# Reading a minibinder interface on pyrrolidone-carboxylate peptidase

The target is pyrrolidone-carboxylate peptidase from Eubacterium: MKTLYVGFKGIHNSSNKLVRNLQGEKYFLTNSFEGLKRDIENLVGEYEQVYMFGLDKALKDSVRIEKCAEKDGERIYTQMQLSGIEECLKNNAIPYSVSHNSTHYLCNEAYFYMLKKMNGHVVFVHIPSTKNLTEEMLQKLVLVFEQKG

The starting design is a 94-residue minibinder: MARLARFFDAVLDLYEEFFDMLNRRPLTPEAIQQVEQAFERLARAFGFGELIDAYRQFVAANPGIDPADVLFDFLDRVLDYFEEEIRRLRRRRR

The predicted pose of the binder on its target:
């Protein structure tokens, strides 16, 4: 299974920290609307699945799996099955929710463009900020999302 | 040491709030100015006013780059610098 892990630029962004700790191919998006669009357009390679991460300051000890993104009246749902991820989160005692509505603005656009590019083989997961992302939680998230051969 | 750590924490809070802001509302020049002004206030309050001039020079050195990306890059560099200074001072006290 060829997997791509995507976070945002900046080593102090929690998504960057998580992705740096994952084994696999990595890609980091610019923290601007036009910059991230260009980054996704310029991404080359074929991946069977993509995991994207973004920080959300409202999260303290939980993550949120985003099922869709929406732009210009078009809504795109992930085509990835979530049951395996949900089971791994439960087994690692990580509280989580699944959002059935699009996220907003920067993360939503990143998710939307990637879903279009990868024919829906993308899941976006919101994670806590660096302040709330403990080393213990980080290690658990690595176990959940790390691909094993 | 305590002042450096408090400044680092305050700038990190601002950095994360800026990212979070991009997920809550449209990006406007006014929104970027608010983050810039917040950074300037922090820099002055903690005695690091030279960083305000450093920021202006950094902006001038990056013409044509998205203002949000320039600001994120600058804040990330400030965080890197102060993290290293904290490590250096801890090594000296061992």
């Amino acid at each position: 299974m060829k997997t791509l892990y995507v976070g945002f630029k900046g080593i102090h962004n929690s998504s960057n920290k998580l992705v740096r700790n994952l084994q696999g191919e990595k890609y980091f998006l610019t923290n601007s609307f036009e910059g991230l669009k260009r980054d996704i357009e310029n991404l080359v390679g074929e991946y069977e699945q993509v995991y994207m991460f973004g920080l959300d300051k409202a999260l303290k000890d939980s993550v949120r799996i985003e099922k869709c993104a929406e732009k210009d009246g078009e809504r795109i749902y992930t085509q990835m099955q979530l049951s395996g991820i949900e089971e791994c989160l439960k087994n690692n005692a990580i509280p989580y929710s699944v959002s059935h509505n699009s996220t907003h603005y920067l993360c939503n656009e990143a998710y939307f463009y990637m879903l279009k590019k990868m024919n829906g083989h993308v899941v976006f997961v919101h994670i806590p900020s660096t302040k709330n992302l403990t080393e213990e939680m980080l290690q658990k998230l690595v176990l959940v999302f790390e691909q094993k051969g | 040491m305590a002042r450096l750590a408090r400044f680092f924490d305050a700038v990190l809070d601002l950095y994360e709030e800026f990212f979070d802001m991009l997920n809550r509302r449209p990006l406007t020049p006014e929104a970027i100015q608010q983050v810039e002004q917040a950074f300037e206030r922090l820099a002055r309050a903690f005695g690091f006013g030279e960083l305000i001039d450093a920021y202006r020079q950094f902006v001038a050195a990056n013409p044509g780059i998205d203002p949000a990306d320039v600001l994120f890059d600058f804040l990330d560099r400030v965080l890197d610098y102060f993290e290293e200074e904290i490590r250096r001072l801890r090594r000296r006290r061992r």

The target site consists mostly of loops, including Lys9 to Asn13, Thr30 to Ser32, Lys57, Tyr105 and Ser129 to Lys131. Strands contribute Phe8 and Leu55, and helices contribute Phe33, Leu106 and Cys107. The binder meets it chiefly through its first and fourth helices.

All structures and binding effects described here are computed, not measured. Each mutant is made from, and compared with, the working design, the best binder so far.

## Mutant 1

Does the binder gain or lose affinity with glutamate 16 to aspartate, arginine 25 to glycine and leucine 27 to valine?

It is predicted to lose affinity. In the first helix, Glu16 hydrogen-bonds to target Ser129, Thr130 and Lys131, whereas Asp16 merely rests against Ser129, probably for lack of reach. The two loop substitutions keep similar contacts.

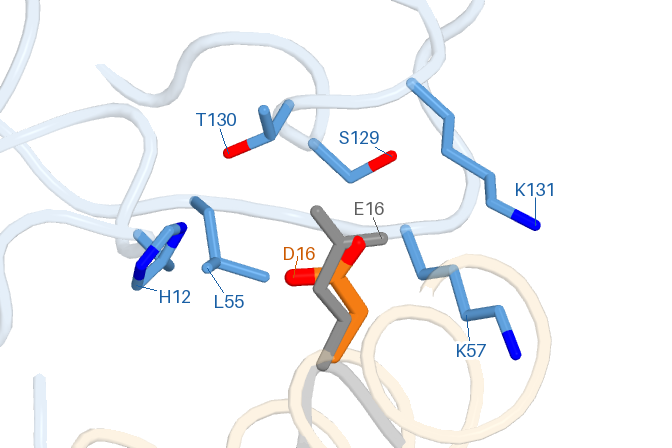
Glutamate 16 to aspartate near target Lys57 and Ser129 to Lys131, with the old side chain gray, the new one orange and target residues blue. The close-ups each come from a single predicted structure, whose polar contacts are dashed; the text counts only contacts that most of the models share.

## Mutant 2

What do leucine 22 to isoleucine and arginine 25 to glycine do to the interaction?

They loosen it, by prediction. Leu22, in the first helix, packs against target Leu106 and shares a backbone hydrogen bond with it, while Ile22 only grazes it. Position 25 is marginal either way, and neither substitution is isolated.

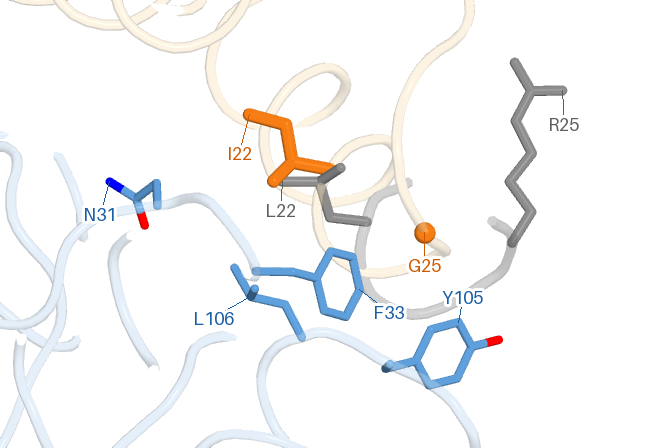
Leucine 22 to isoleucine and arginine 25 to glycine, with target Asn31, Phe33, Tyr105 and Leu106.

## Mutant 3

Do arginine 25 to glycine and glutamate 30 to alanine leave binding intact?

No, predicted binding suffers. Neither position makes substantial target contact, yet binder Leu27 leaves target Phe33 and binder Asp66 leaves target Ser32. Glycine may let the loop shift, but the cause is uncertain.

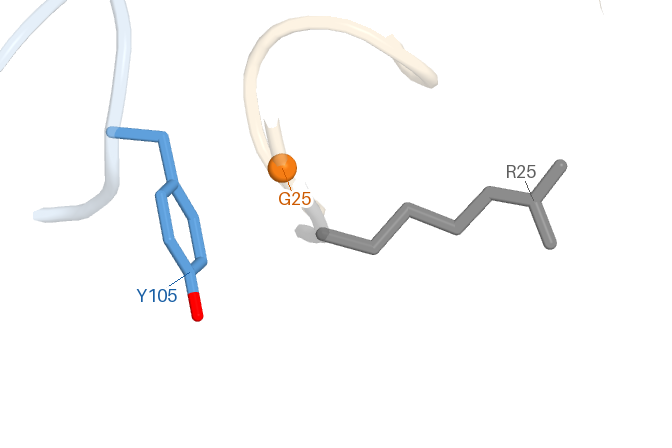
Arginine 25 to glycine beside target Tyr105.

## Mutant 4

Is affinity gained or lost with leucine 22 to glutamine and phenylalanine 46 to leucine?

The model expects a loss. Gln22 keeps the contacts with target Leu106 and adds a hydrogen bond to the target's Asn31 backbone, while position 46, in the second helix, stays off the interface. These contacts do not explain the decline.

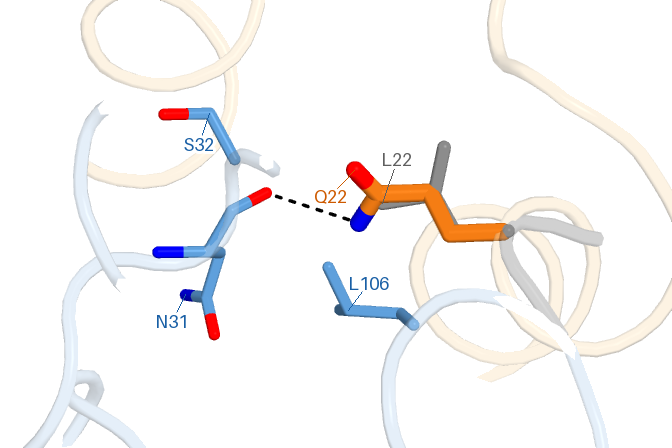
Leucine 22 to glutamine, with target Asn31, Ser32 and Leu106.

## Mutant 5

How do glutamate 17 to aspartate and phenylalanine 72 to leucine affect the interaction?

They tighten it in the prediction. Asp17 preserves the salt bridge to target Lys57, and Leu72, in the fourth helix, still packs on target Asn31. Binder Asp9, Leu12 and Asp13 now reach target Lys131, suggesting that the smaller side chains let the binder settle differently. Both substitutions enter the working design.

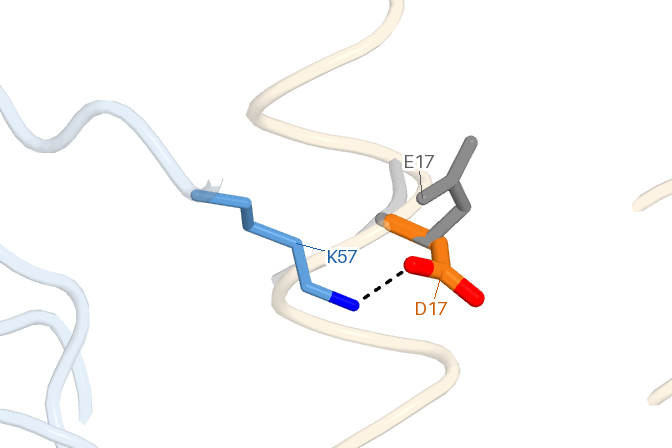
Glutamate 17 to aspartate beside target Lys57.

## Mutant 6

Does binding survive phenylalanine 8 to glutamate, glutamate 16 to methionine and glutamate 83 to tyrosine?

Predicted binding is badly impaired. Binder position 8 loses its aromatic packing on target His12, although Tyr83 gains some from the fourth helix. Met16 packs against target Lys57, Ser129 and Lys131 without glutamate's hydrogen bonds. The blame cannot be divided.

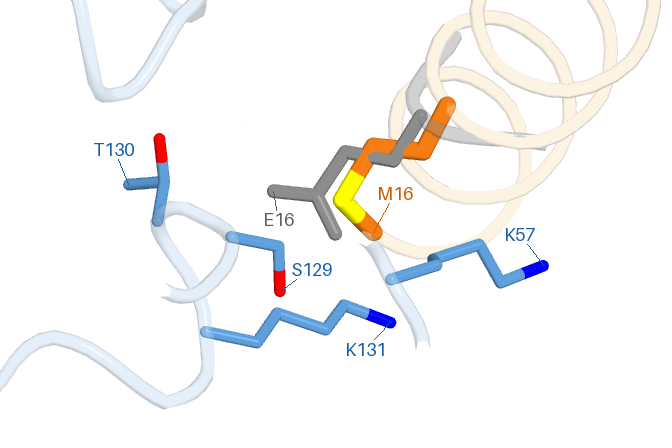
Glutamate 16 to methionine, with target Lys57 and Ser129 to Lys131.

## Mutant 7

Does affinity rise or fall with leucine 22 to glutamate, aspartate 66 to valine and aspartate 69 to asparagine?

Computed affinity falls sharply, and the pose changes. Glu22 leaves target Leu106 for a salt bridge with target Arg64, but lies near the target's Asp56 and Glu66, which probably repel it. Val66 and Asn69 keep only faint contact with the target's Thr30 to Ser32 loop.

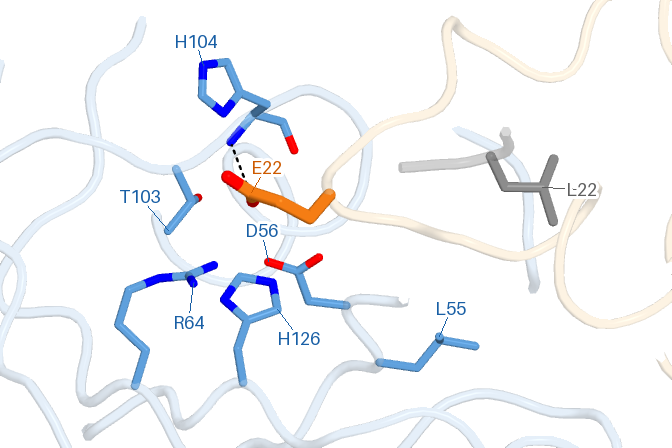
Leucine 22 to glutamate near target Asp56, Arg64, His104 and His126, with the old binder laid onto the new pose.

## Mutant 8

What happens to the interaction with phenylalanine 7 to alanine and leucine 22 to isoleucine?

It is predicted to loosen greatly. Ile22 packs on target Leu106 but loses the backbone hydrogen bond, and binder Tyr15 slips off target Asn13. Position 7 has no lasting target contact, so any effect there is presumably indirect.

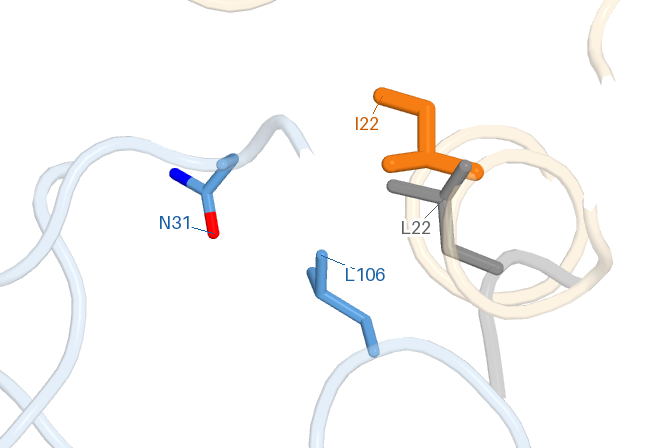
Leucine 22 to isoleucine, with target Asn31 and Leu106.

## Mutant 9

Do phenylalanine 7 to alanine and aspartate 69 to glutamate leave binding intact?

Yes, and predicted binding improves. Position 69, in the fourth helix, still packs on target Thr30 but trades a hydrogen bond to the Asn31 backbone for one to Ser32, which may suit glutamate's longer reach. Ala7 remains off the interface. Both substitutions are kept.

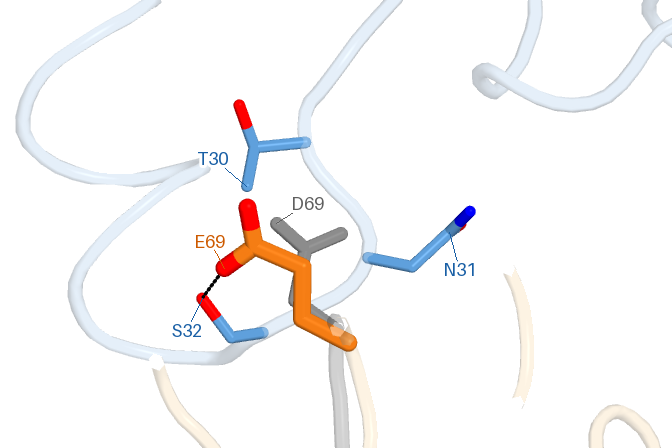
Aspartate 69 to glutamate beside target Thr30, Asn31 and Ser32.

## Mutant 10

Is affinity gained or lost with arginine 25 to glycine, aspartate 80 to glutamine and arginine 94 to glutamine?

It is lost, according to the model. Gln80, in the fourth helix, packs on target Ile11 and His12 but gives up a hydrogen bond to His12. Binder Asp20 also loses its bond to the target's Lys57 backbone. Position 25 stays marginal, and terminal position 94 makes no steady contact.

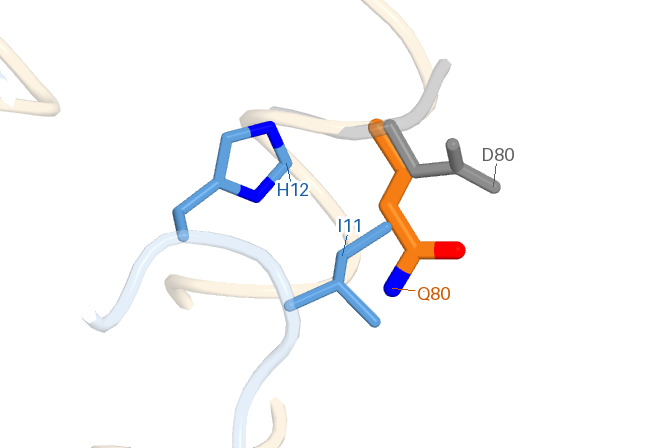
Aspartate 80 to glutamine beside target Ile11 and His12.

## Mutant 11

What do arginine 25 to glycine and aspartate 80 to glutamine do on their own?

They loosen the modelled interaction, so the previous decline does not require the substitution at 94. The same hydrogen bonds disappear, as does the backbone bond between binder Leu22 and target Leu106.

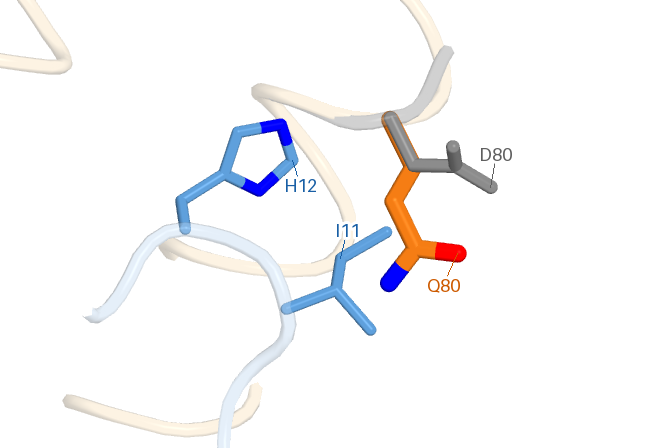
Aspartate 80 to glutamine, with target Ile11 and His12.

## Mutant 12

Does binding hold up under glutamate 16 to isoleucine and leucine 22 to isoleucine?

Yes, it is predicted to improve. Ile16 gives up glutamate's hydrogen bonds and packs against target Lys57, Ser129 and Lys131, plausibly using the lysines' hydrocarbon stems. Binder Asp9 gains a salt bridge to Lys131, while Ile22 only brushes the target. Both substitutions are carried forward, though neither can be credited alone.

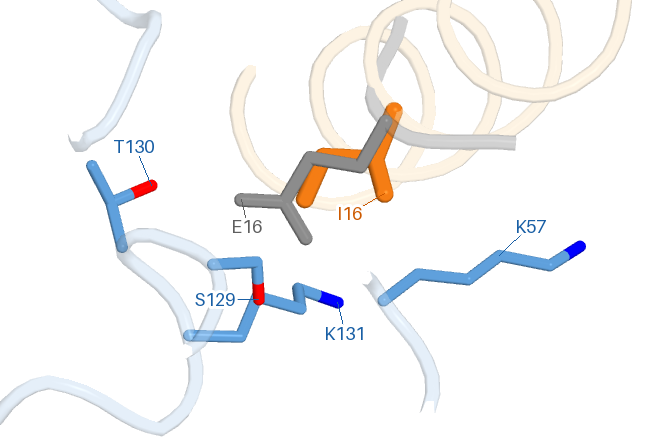
Glutamate 16 to isoleucine, with target Lys57 and Ser129 to Lys131.

## Mutant 13

Does affinity rise or fall with leucine 12 to aspartate, tyrosine 15 to asparagine and glutamate 69 to serine?

Predicted affinity falls steeply, and no reliable pose emerges, so the new contacts are unknown. Previously, Leu12 packs on target Lys131, Tyr15 on His12 and Asn13, and Glu69 on Thr30. Smaller polar replacements probably cannot cover those surfaces.

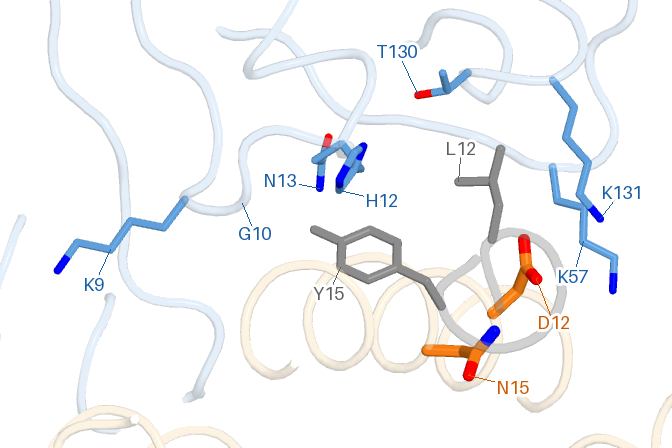
Tyrosine 15 to asparagine and leucine 12 to aspartate, with target His12, Asn13 and Lys131.

## Mutant 14

What do isoleucine 16 to aspartate and isoleucine 22 to methionine do to the interaction?

They are expected to loosen it. Met22 restores packing and the backbone bond with target Leu106. Asp16, however, hydrogen-bonds to target Ser129 while losing the packing on Lys57 and Lys131. As in mutant 1, aspartate seems too short here.

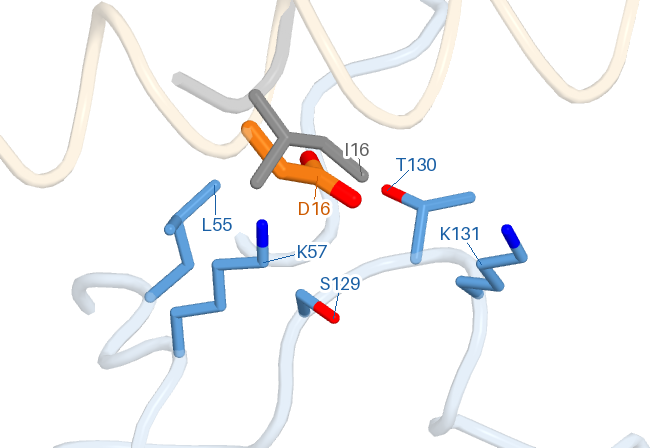
Isoleucine 16 to aspartate, with target Lys57 and Ser129 to Lys131.

## Mutant 15

Do aspartate 20 to glutamine and aspartate 76 to tryptophan leave binding intact?

No, predicted binding is severely impaired, and the binder cannot be placed with confidence. Asp20 forms a salt bridge with target Lys57, which neutral glutamine cannot. Asp76 sits against target Gly10 and hydrogen-bonds to the Ile11 and His12 backbone, where tryptophan is probably too bulky. Either loss could be responsible.

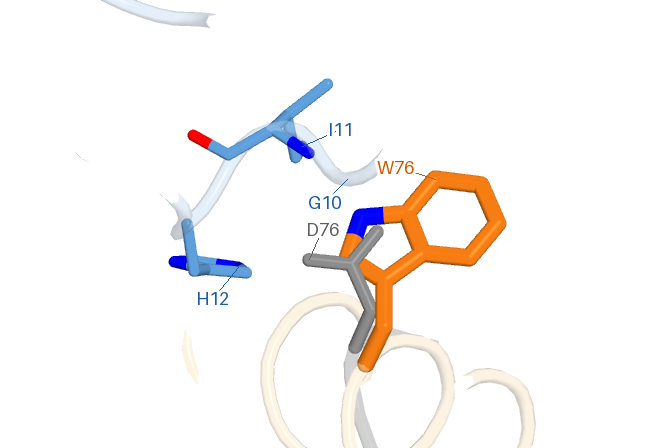
Aspartate 76 to tryptophan beside target Gly10, Ile11 and His12.

## Mutant 16

Is affinity gained or lost with tyrosine 15 to glutamine and aspartate 66 to leucine?

The model predicts a large loss. Tyr15 packs on target His12 and Asn13, whereas Gln15 scarcely reaches His12. In the binder's loop, Leu66 largely loses aspartate's contact with target Ser32. Together with mutant 13, this suggests that the ring at 15 matters.

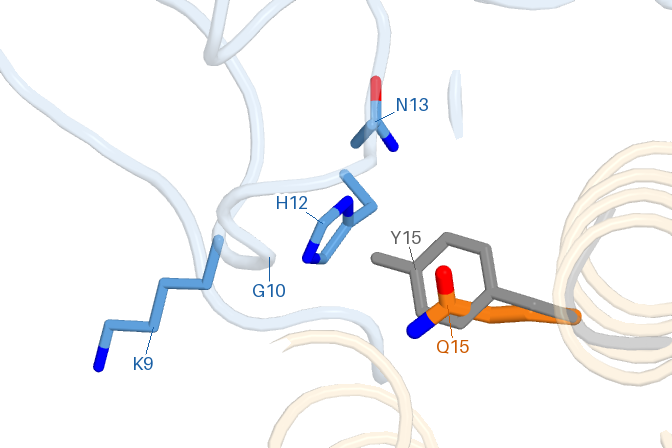
Tyrosine 15 to glutamine, with target Lys9, Gly10, His12 and Asn13.

## Mutant 17

How do phenylalanine 18 to leucine, arginine 25 to glycine and aspartate 80 to glutamine affect the interaction?

They tighten it in the prediction, and all three are kept. Gln80 extends its position's packing from target Ile11 to His12. Binder Glu83 also gains packing on His12, and binder Asn23 on target Tyr105. Leu18 stays off the interface, and Gly25 only skims target Phe33. The substitutions at 25 and 80 fare worse in mutant 11, so Leu18 or the isoleucines at 16 and 22 may make the difference.

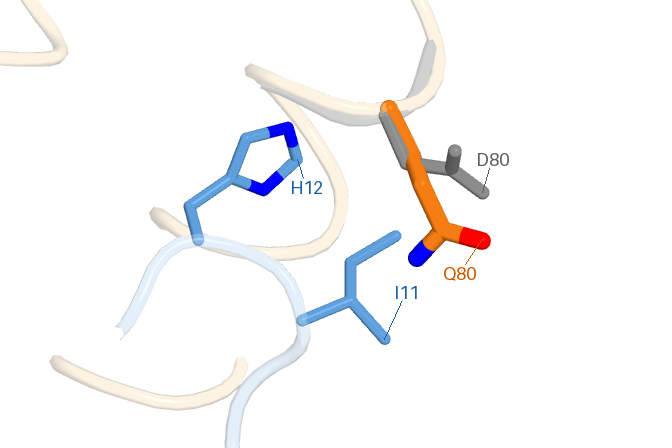
Aspartate 80 to glutamine next to target Ile11 and His12.

## What the target wants

Mutant 17 is the best design overall, with a confidently modelled interface and far better predicted binding than the start: MARLARAFDAVLDLYIDLFDMINRGPLTPEAIQQVEQAFERLARAFGFGELIDAYRQFVAANPGIDPAEVLLDFLDRVLQYFEEEIRRLRRRRR

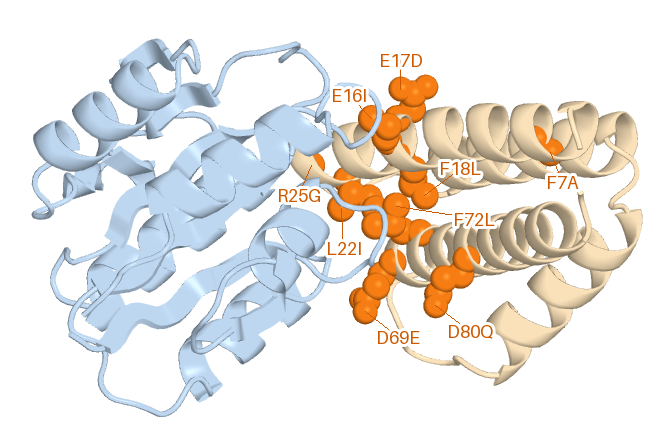
The final complex, with the target pale blue, the binder pale orange and side chains that differ from the start as orange spheres.

The predictions favor acidic binder residues around the target's lysines: Asp9 and Asp13 for Lys131, and Asp17 and Asp20 for Lys57. Hydrophobic Leu12 and Ile16 pack alongside, while binder Phe19 covers target Phe8, Asn31 and Leu55.

Target His12 is enclosed by the binder's aromatic Phe8 and Tyr15, together with Leu79, Gln80 and Glu83, while small, acidic Asp76 bonds to that loop's backbone. Binder Asp66 and Glu69 supply polar partners for target Ser32, and binder Asn23 hydrogen-bonds to the backbone of target Leu106 and Cys107.

The predictions argue against aspartate at 16, glutamate at 22, losing the rings at 8 and 15, hydrophobic residues at 66, and neutralizing 20 while enlarging 76. Every substitution is tested in company, so these remain inferences, and those at 22, 25 and 80 show how much the rest of the binder can matter.